Editing a minibinder against a Lachnospiraceae integrase SAM-like domain protein

The target was an integrase SAM-like N-terminal domain-containing protein from Lachnospiraceae.

Target sequence: MKQKETQQETMSKEKRVVFFEGKSWYHRTKELQDDLTTKYGKKGGFETPEEAEKSYWEYEKRYQKKQRDLQIAKMQKTDVMLGDYLEYWFENIFSPRIETTTRMVGAYTLYNLILPSMEADIKLKYISVEYLDALLERVAKICPSAGNKGRELLSIAMKDAAGDKFISYNPVPETKPYPRAKPKVRVLGKEKLKVFLEAASKNPWYLEILLGLFCGLRKGEIL

Starting minibinder: GELTEEEEEDLTFYFPMAIHSLVLKQPEFANVGLQQFAKYAMKGMKKSYEEMGEILLIVAEYMGLLDNPAVAEGLEALEEFLKEMKEAQ

Every structure and binding effect described here was predicted by computation, not measured.

The first variant, Leu22Thr in the binder's first helix, was predicted to be harmless. Leu22 had rested against target Phe196, Ala200, Asn203 and Tyr206, whereas the smaller threonine kept no lasting contact. The binder shifted and its Glu54 reached target Arg186, perhaps offsetting the loss. The starting design remained the reference, the design to beat.

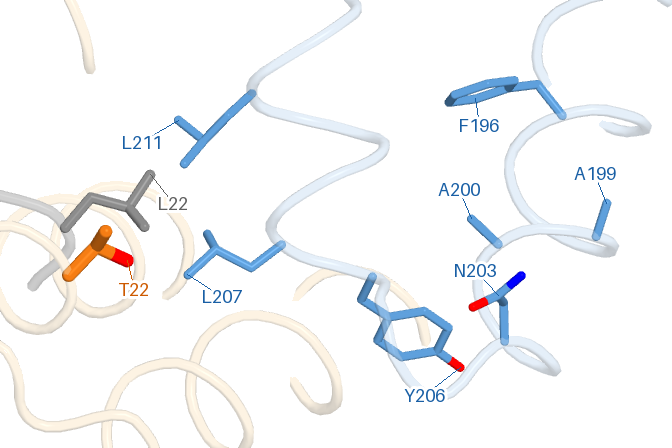
Leu22Thr near target Phe196, Ala200, Asn203 and Tyr206, with the old side chain in gray, the new in orange and target residues in blue. Only one of the repeated predictions is pictured each time, with dashes for its possible hydrogen bonds; a bond that most other predictions lack is treated as absent in the text.

Glu28Asp/Phe29Ile, in the second helix, underperformed in silico and was dropped. Both original residues had touched target Met104, and Phe29 also lay against Ala107 and Tyr108. The variant could not be placed reliably on the target. Losing the aromatic ring may have mattered, but the two edits were not tested separately.

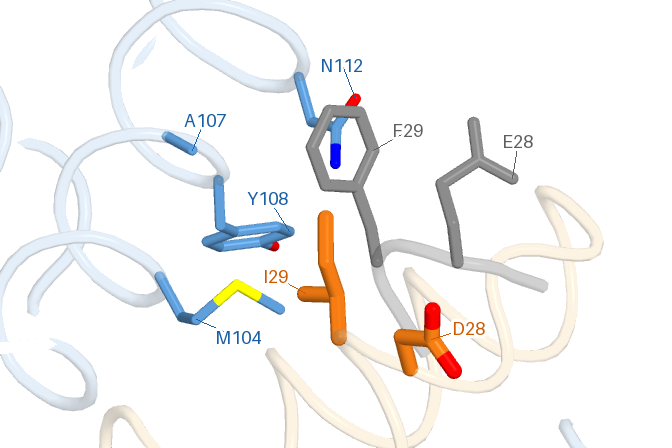
Glu28Asp/Phe29Ile with target Met104, Ala107, Tyr108 and Asn112.

Ala60Leu, in the third helix, was computed to be neutral. Neither side chain held a contact with the target, so the extra hydrophobic bulk apparently had nothing to engage. The binder moved, but the reference stayed unchanged.

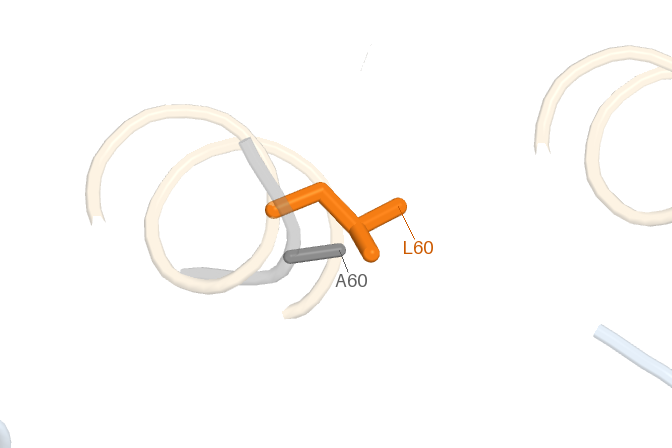
Ala60Leu, with the old binder overlaid on the new pose and no target residue close enough to draw.

Pro16Glu, in the first helix, was predicted to strengthen binding. Proline had only touched target Cys143. Glutamate kept that contact, hydrogen-bonded to target Ser145, including its backbone, and formed a salt bridge with Lys192. These bonds probably outweighed the contacts lost as the binder shifted, among them its Thr12 hydrogen bond to target Ser145. Removing a proline may also have steadied the helix. This variant became the reference.

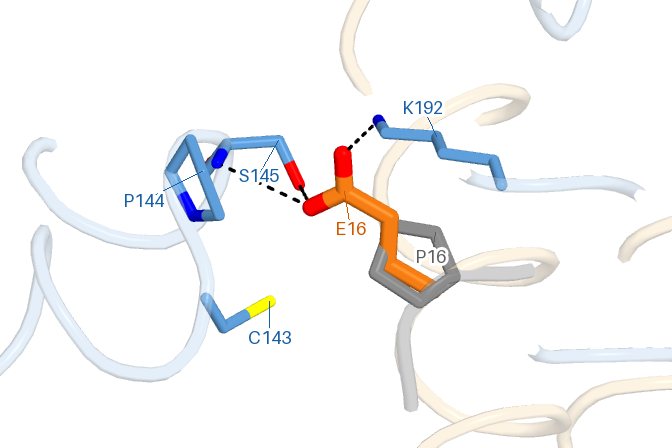
Pro16Glu beside target Cys143, Pro144, Ser145 and Lys192.

Leu24Gly left predicted binding about the same and was not kept. The first-helix leucine had touched target Asn112, and glycine, lacking a side chain, did not. In the shifted pose, binder Phe29 reached Asn112 instead, which may explain why the leucine was dispensable.

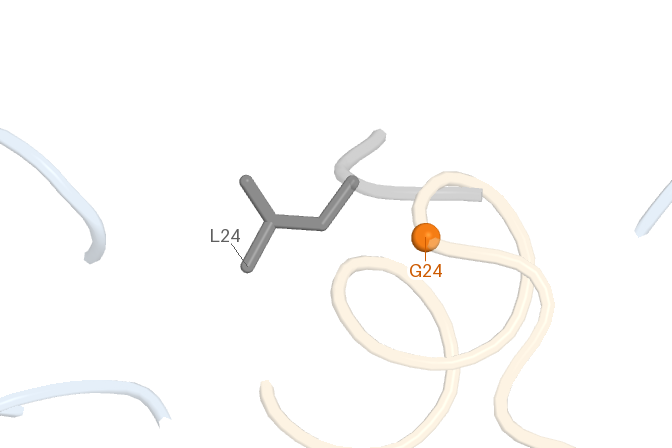
Leu24Gly, with the old binder superimposed on the new pose and no target residue near enough to show.

Val32Tyr, in the second helix, was computed to be unfavorable. Tyrosine preserved valine's contact with target Met104 and added a hydrogen bond to the backbone of Thr101. However, binder Gln36 lost target Thr101, and binder Ala38 lost target Leu213. The large ring seemed to disturb more than its new bond repaid, and valine stayed.

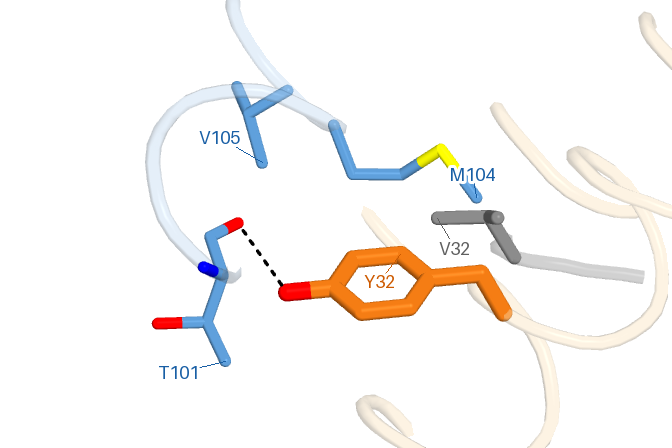
Val32Tyr with target Thr101, Met104 and Val105.

Glu16Arg was predicted to weaken binding. Arginine still touched target Cys143, but the hydrogen bonds to Ser145 and the salt bridge to Lys192 disappeared, and the binder shifted. Arginine cannot accept a hydrogen bond from a backbone NH as a carboxylate can, and its charge would repel lysine, so the site appeared to prefer an acceptor. Glutamate was retained.

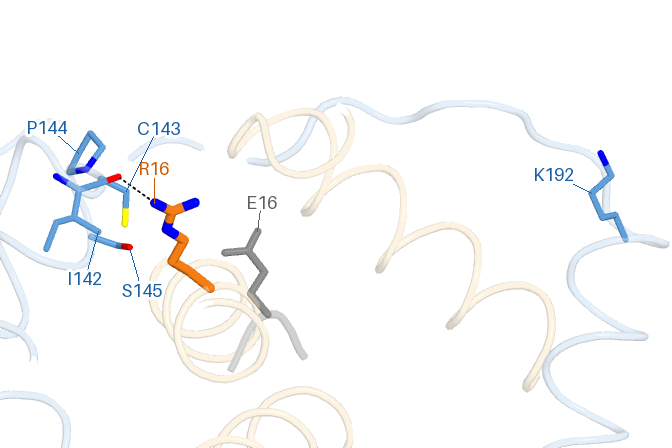
Glu16Arg near target Cys143, Ser145 and Lys192.

Tyr62Glu, in the third helix, outperformed the reference in silico. Tyr62 had no persistent target contact in that reference, and neither did the new glutamate, so local contacts did not explain the gain. The binder repositioned, with its Glu5 forming a salt bridge to target Arg180 and its Thr12 meeting target Pro183 and hydrogen-bonding to the backbone of Ala181. The edit was carried forward alongside Pro16Glu.

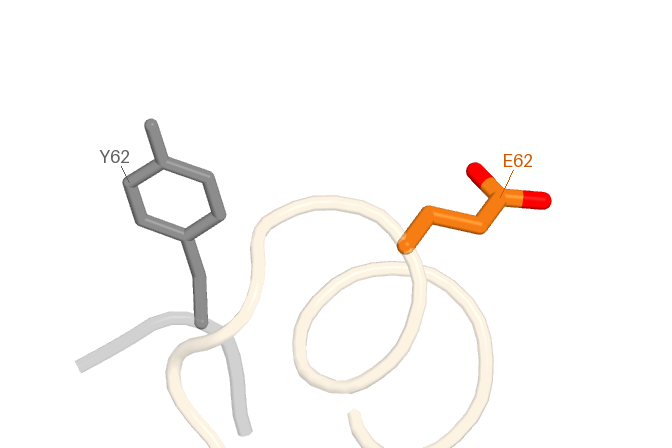
Tyr62Glu, with the old binder laid over the new pose and no target residue within drawing range.

Val59Phe, also in the third helix, was predicted to be harmful and was discarded. Valine had sat against target Phe214 and Arg218, while phenylalanine touched Phe214 and Glu221. The salt bridge from binder Glu5 to target Arg180 was lost too, suggesting that the larger side chain altered the fit beyond its own surroundings.

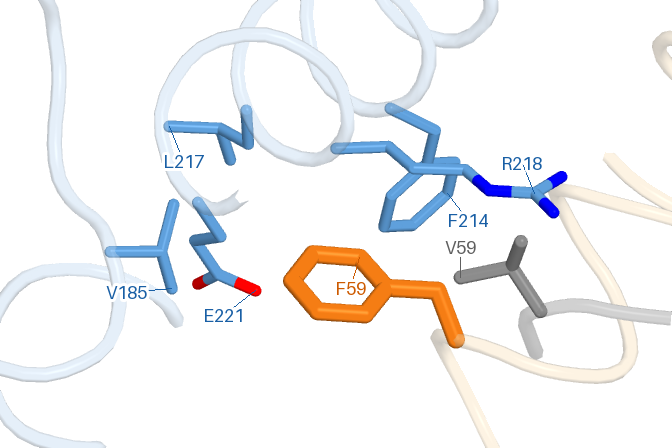
Val59Phe with target Phe214, Arg218 and Glu221.

Phe13Ile was computed to be strongly unfavorable. From the first helix, Phe13 had spanned target Tyr108, Leu113, Ser145, Ala146 and Lys149. Isoleucine kept the last three but no longer reached Tyr108 or Leu113. Hydrophobic character alone was evidently insufficient, and the site probably needed the reach and flat face of the ring. Phe13 stayed.

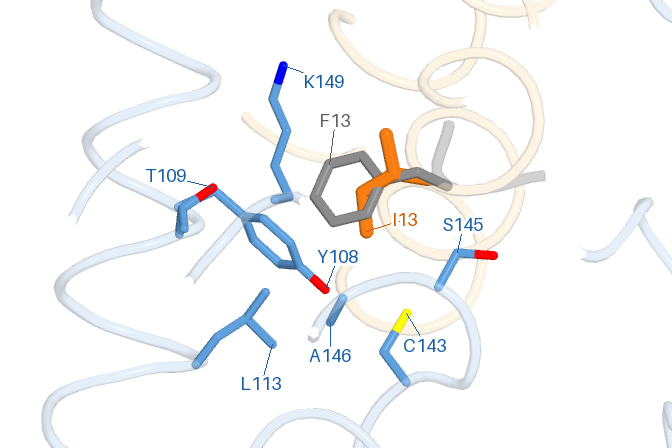
Phe13Ile among target Tyr108, Leu113, Ser145, Ala146 and Lys149.

Asn68Pro/Phe81Tyr underperformed by a wide margin in silico and was set aside. Asn68, in a binder loop, had only grazed target Leu197, and proline made no stable contact. Position 81, in the fourth helix, made none with either ring. The binder shifted, and its Thr12 lost target Ala181 and Pro183. A stiffened loop or a hydroxyl disturbing the binder's fold could have been responsible, but neither edit was isolated.

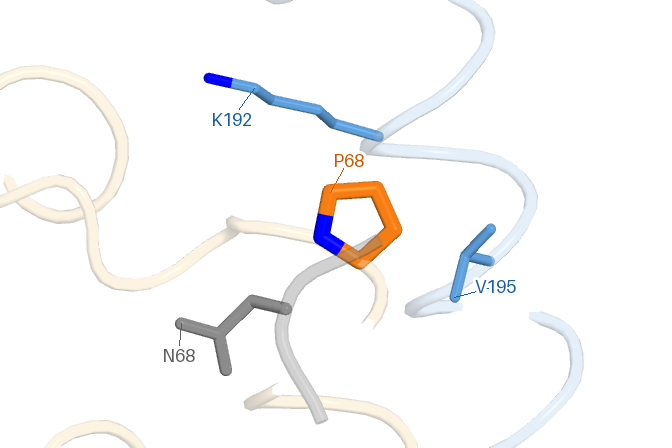
Asn68Pro with target Lys192 and Val195, the old binder overlaid on the new pose.

Ile55Leu, in the third helix, was predicted to be harmless. Leucine retained isoleucine's contact with target Cys215 and gave up the one with Arg218. The position seemed to tolerate a different branching at the same size, and the reference was unchanged.

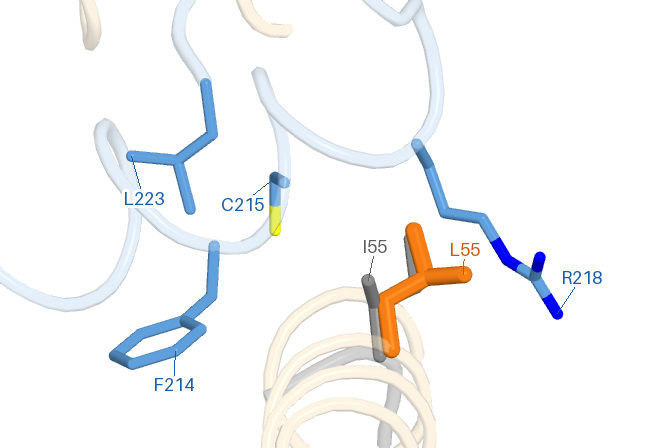
Ile55Leu near target Phe214, Cys215 and Arg218.

Glu73Tyr, in the fourth helix, made little difference to predicted binding and was not adopted. Both side chains lay against target Tyr206, so exchanging a charge for an aromatic ring brought this position no new partner.

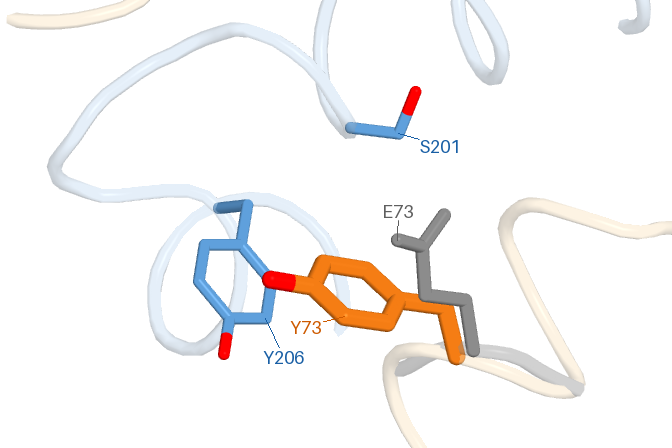
Glu73Tyr beside target Ser201 and Tyr206.

Gln35Arg was predicted to weaken binding. The second-helix glutamine had leaned on target Trp205, but arginine found no lasting partner. The binder moved, losing the salt bridge between its Glu5 and target Arg180 and the contact between its Thr12 and target Pro183. Added positive charge may have suited this lysine- and arginine-rich target poorly. Gln35 was kept.

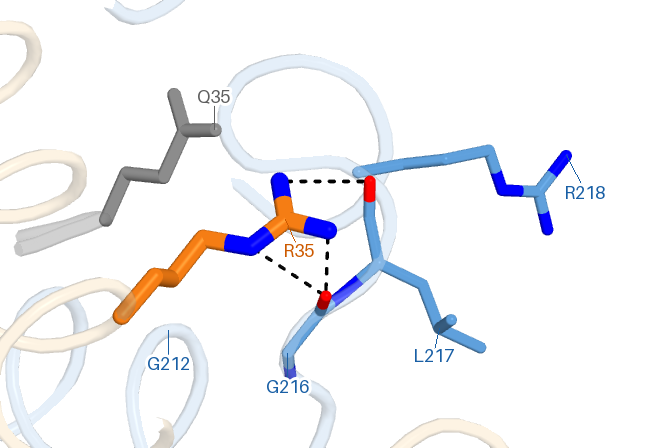
Gln35Arg with target Gly212, Leu217 and Arg218, the old binder superimposed on the new pose.

Phe37His, in the same helix, was computed to be unfavorable and was dropped. Phenylalanine had covered target Gly212 and Leu213, whereas histidine reached only Gly212. The smaller, more polar ring was probably a poorer match for that nonpolar surface.

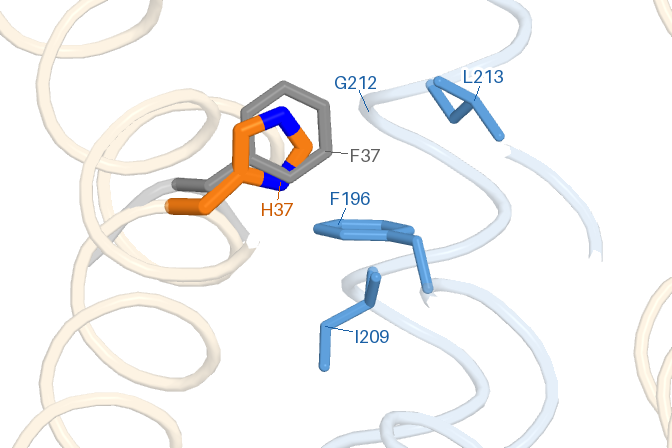
Phe37His with target Phe196, Gly212 and Leu213.

His20Ser/Met42Lys was predicted to be helpful. In the first helix, His20 had hydrogen-bonded to target Tyr108 and touched Ile142, while serine simply rested against Tyr108. In the second, Met42 had contacted target Glu208 and Leu211, while lysine held no contact. The gain therefore seemed to come from the accompanying change of pose: binder Glu5 formed a salt bridge with target Arg218, binder Glu8 met target Pro183, and binder Glu6 was no longer close to the like charge of target Glu152. Neither edit could be credited alone, and both entered the reference.

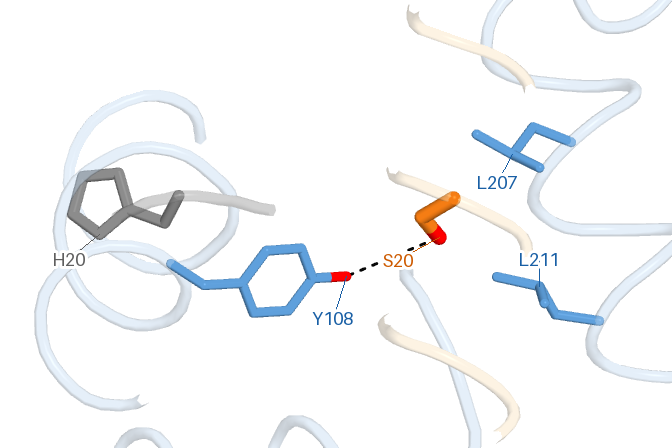
His20Ser with target Tyr108, Leu207 and Leu211, the old binder laid over the new pose.

Val32Phe underperformed in silico. The ring extended valine's contact with target Met104 to Thr101 and Val105, but binder Glu8 lost its salt bridge to target Arg218 and binder Glu9 lost its packing against target Ala181. As with tyrosine, a bulky residue here seemed to gain locally at a cost elsewhere, and valine stayed.

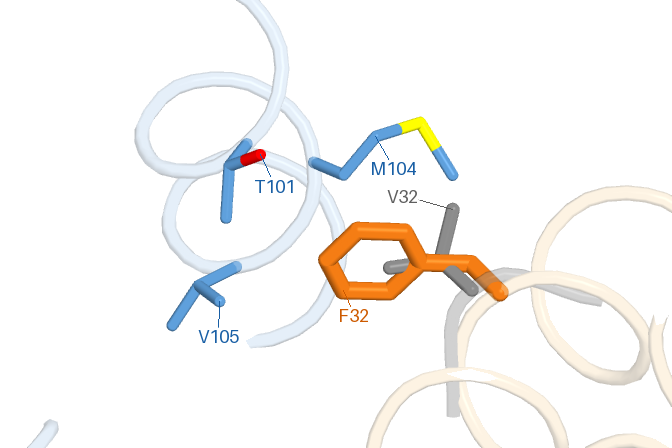
Val32Phe against target Thr101, Met104 and Val105.

Glu16Ala/Val59Asp was predicted to weaken binding greatly and was discarded. Glu16 had hydrogen-bonded to target Ser145 and touched Cys143, Leu211 and Cys215, whereas alanine merely brushed Tyr108 and Ile142. Val59 had rested on target Leu197, a contact the charged aspartate did not keep. The binder adopted a different pose. Losing either the polar anchor or the hydrophobic contact could have contributed, and their shares were unresolved.

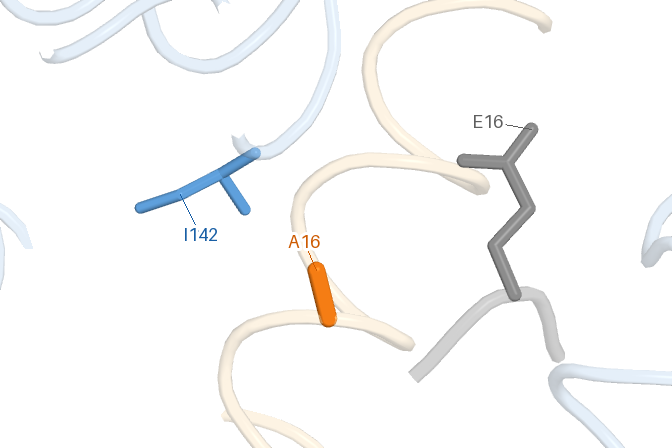
Glu16Ala near target Ile142, with the old binder overlaid on the new pose.

The best design overall carried Pro16Glu/His20Ser/Met42Lys/Tyr62Glu. It far outperformed the starting design in silico, and its interface was predicted with confidence.

Final sequence: GELTEEEEEDLTFYFEMAISSLVLKQPEFANVGLQQFAKYAKKGMKKSYEEMGEILLIVAEEMGLLDNPAVAEGLEALEEFLKEMKEAQ

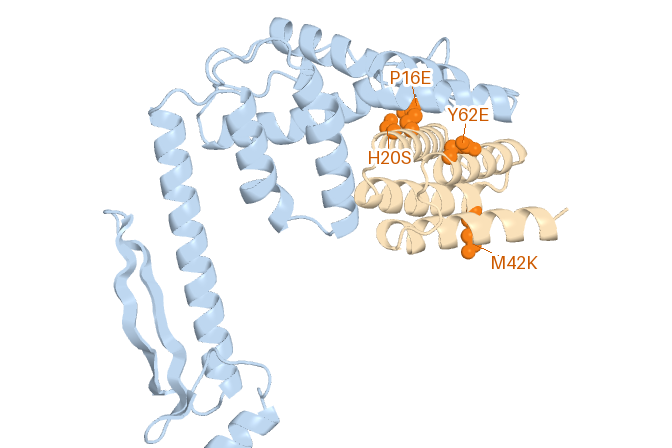
The final complex, with the target in pale blue, the binder in pale orange and side chains that differ from the start as orange spheres.

The predictions favored an interface carried by the binder's first helix, with the clearest preferences at two positions. Position 13 called for an aromatic ring, which in the final model lay against target Val105, Tyr108, Ser145 and Lys149. Position 16 favored a glutamate hydrogen-bonded to target Ser145 over proline or arginine.

Around these, acidic binder residues met the target's positive charges in the final model: Glu5 and Glu8 paired with Arg218, Glu9 with Arg180, Asp10 with Lys149, Glu61 with Lys190 and Glu62 with Lys194. Most of these pairs were not tested by an edit, and the Glu62 bridge was absent when that residue was introduced. Compact hydrophobic side chains were favored at binder positions 32 and 59, where valines met target Met104 and Leu197. Binder Phe29 covered target Met104, Ala107 and Tyr108, though it was only ever replaced together with its neighbor. Ser20 and Lys42 were supported only as a pair.

The predictions argued against aromatic bulk at binder positions 32 and 59, arginine at 16 or 35, isoleucine at 13 and histidine at 37. They also disfavored Asn68Pro/Phe81Tyr, although those positions had little or no target contact. Because the modelled pose moved readily, extra contacts at an edited residue did not guarantee stronger predicted binding, and the effect on the rest of the interface appeared to matter as well.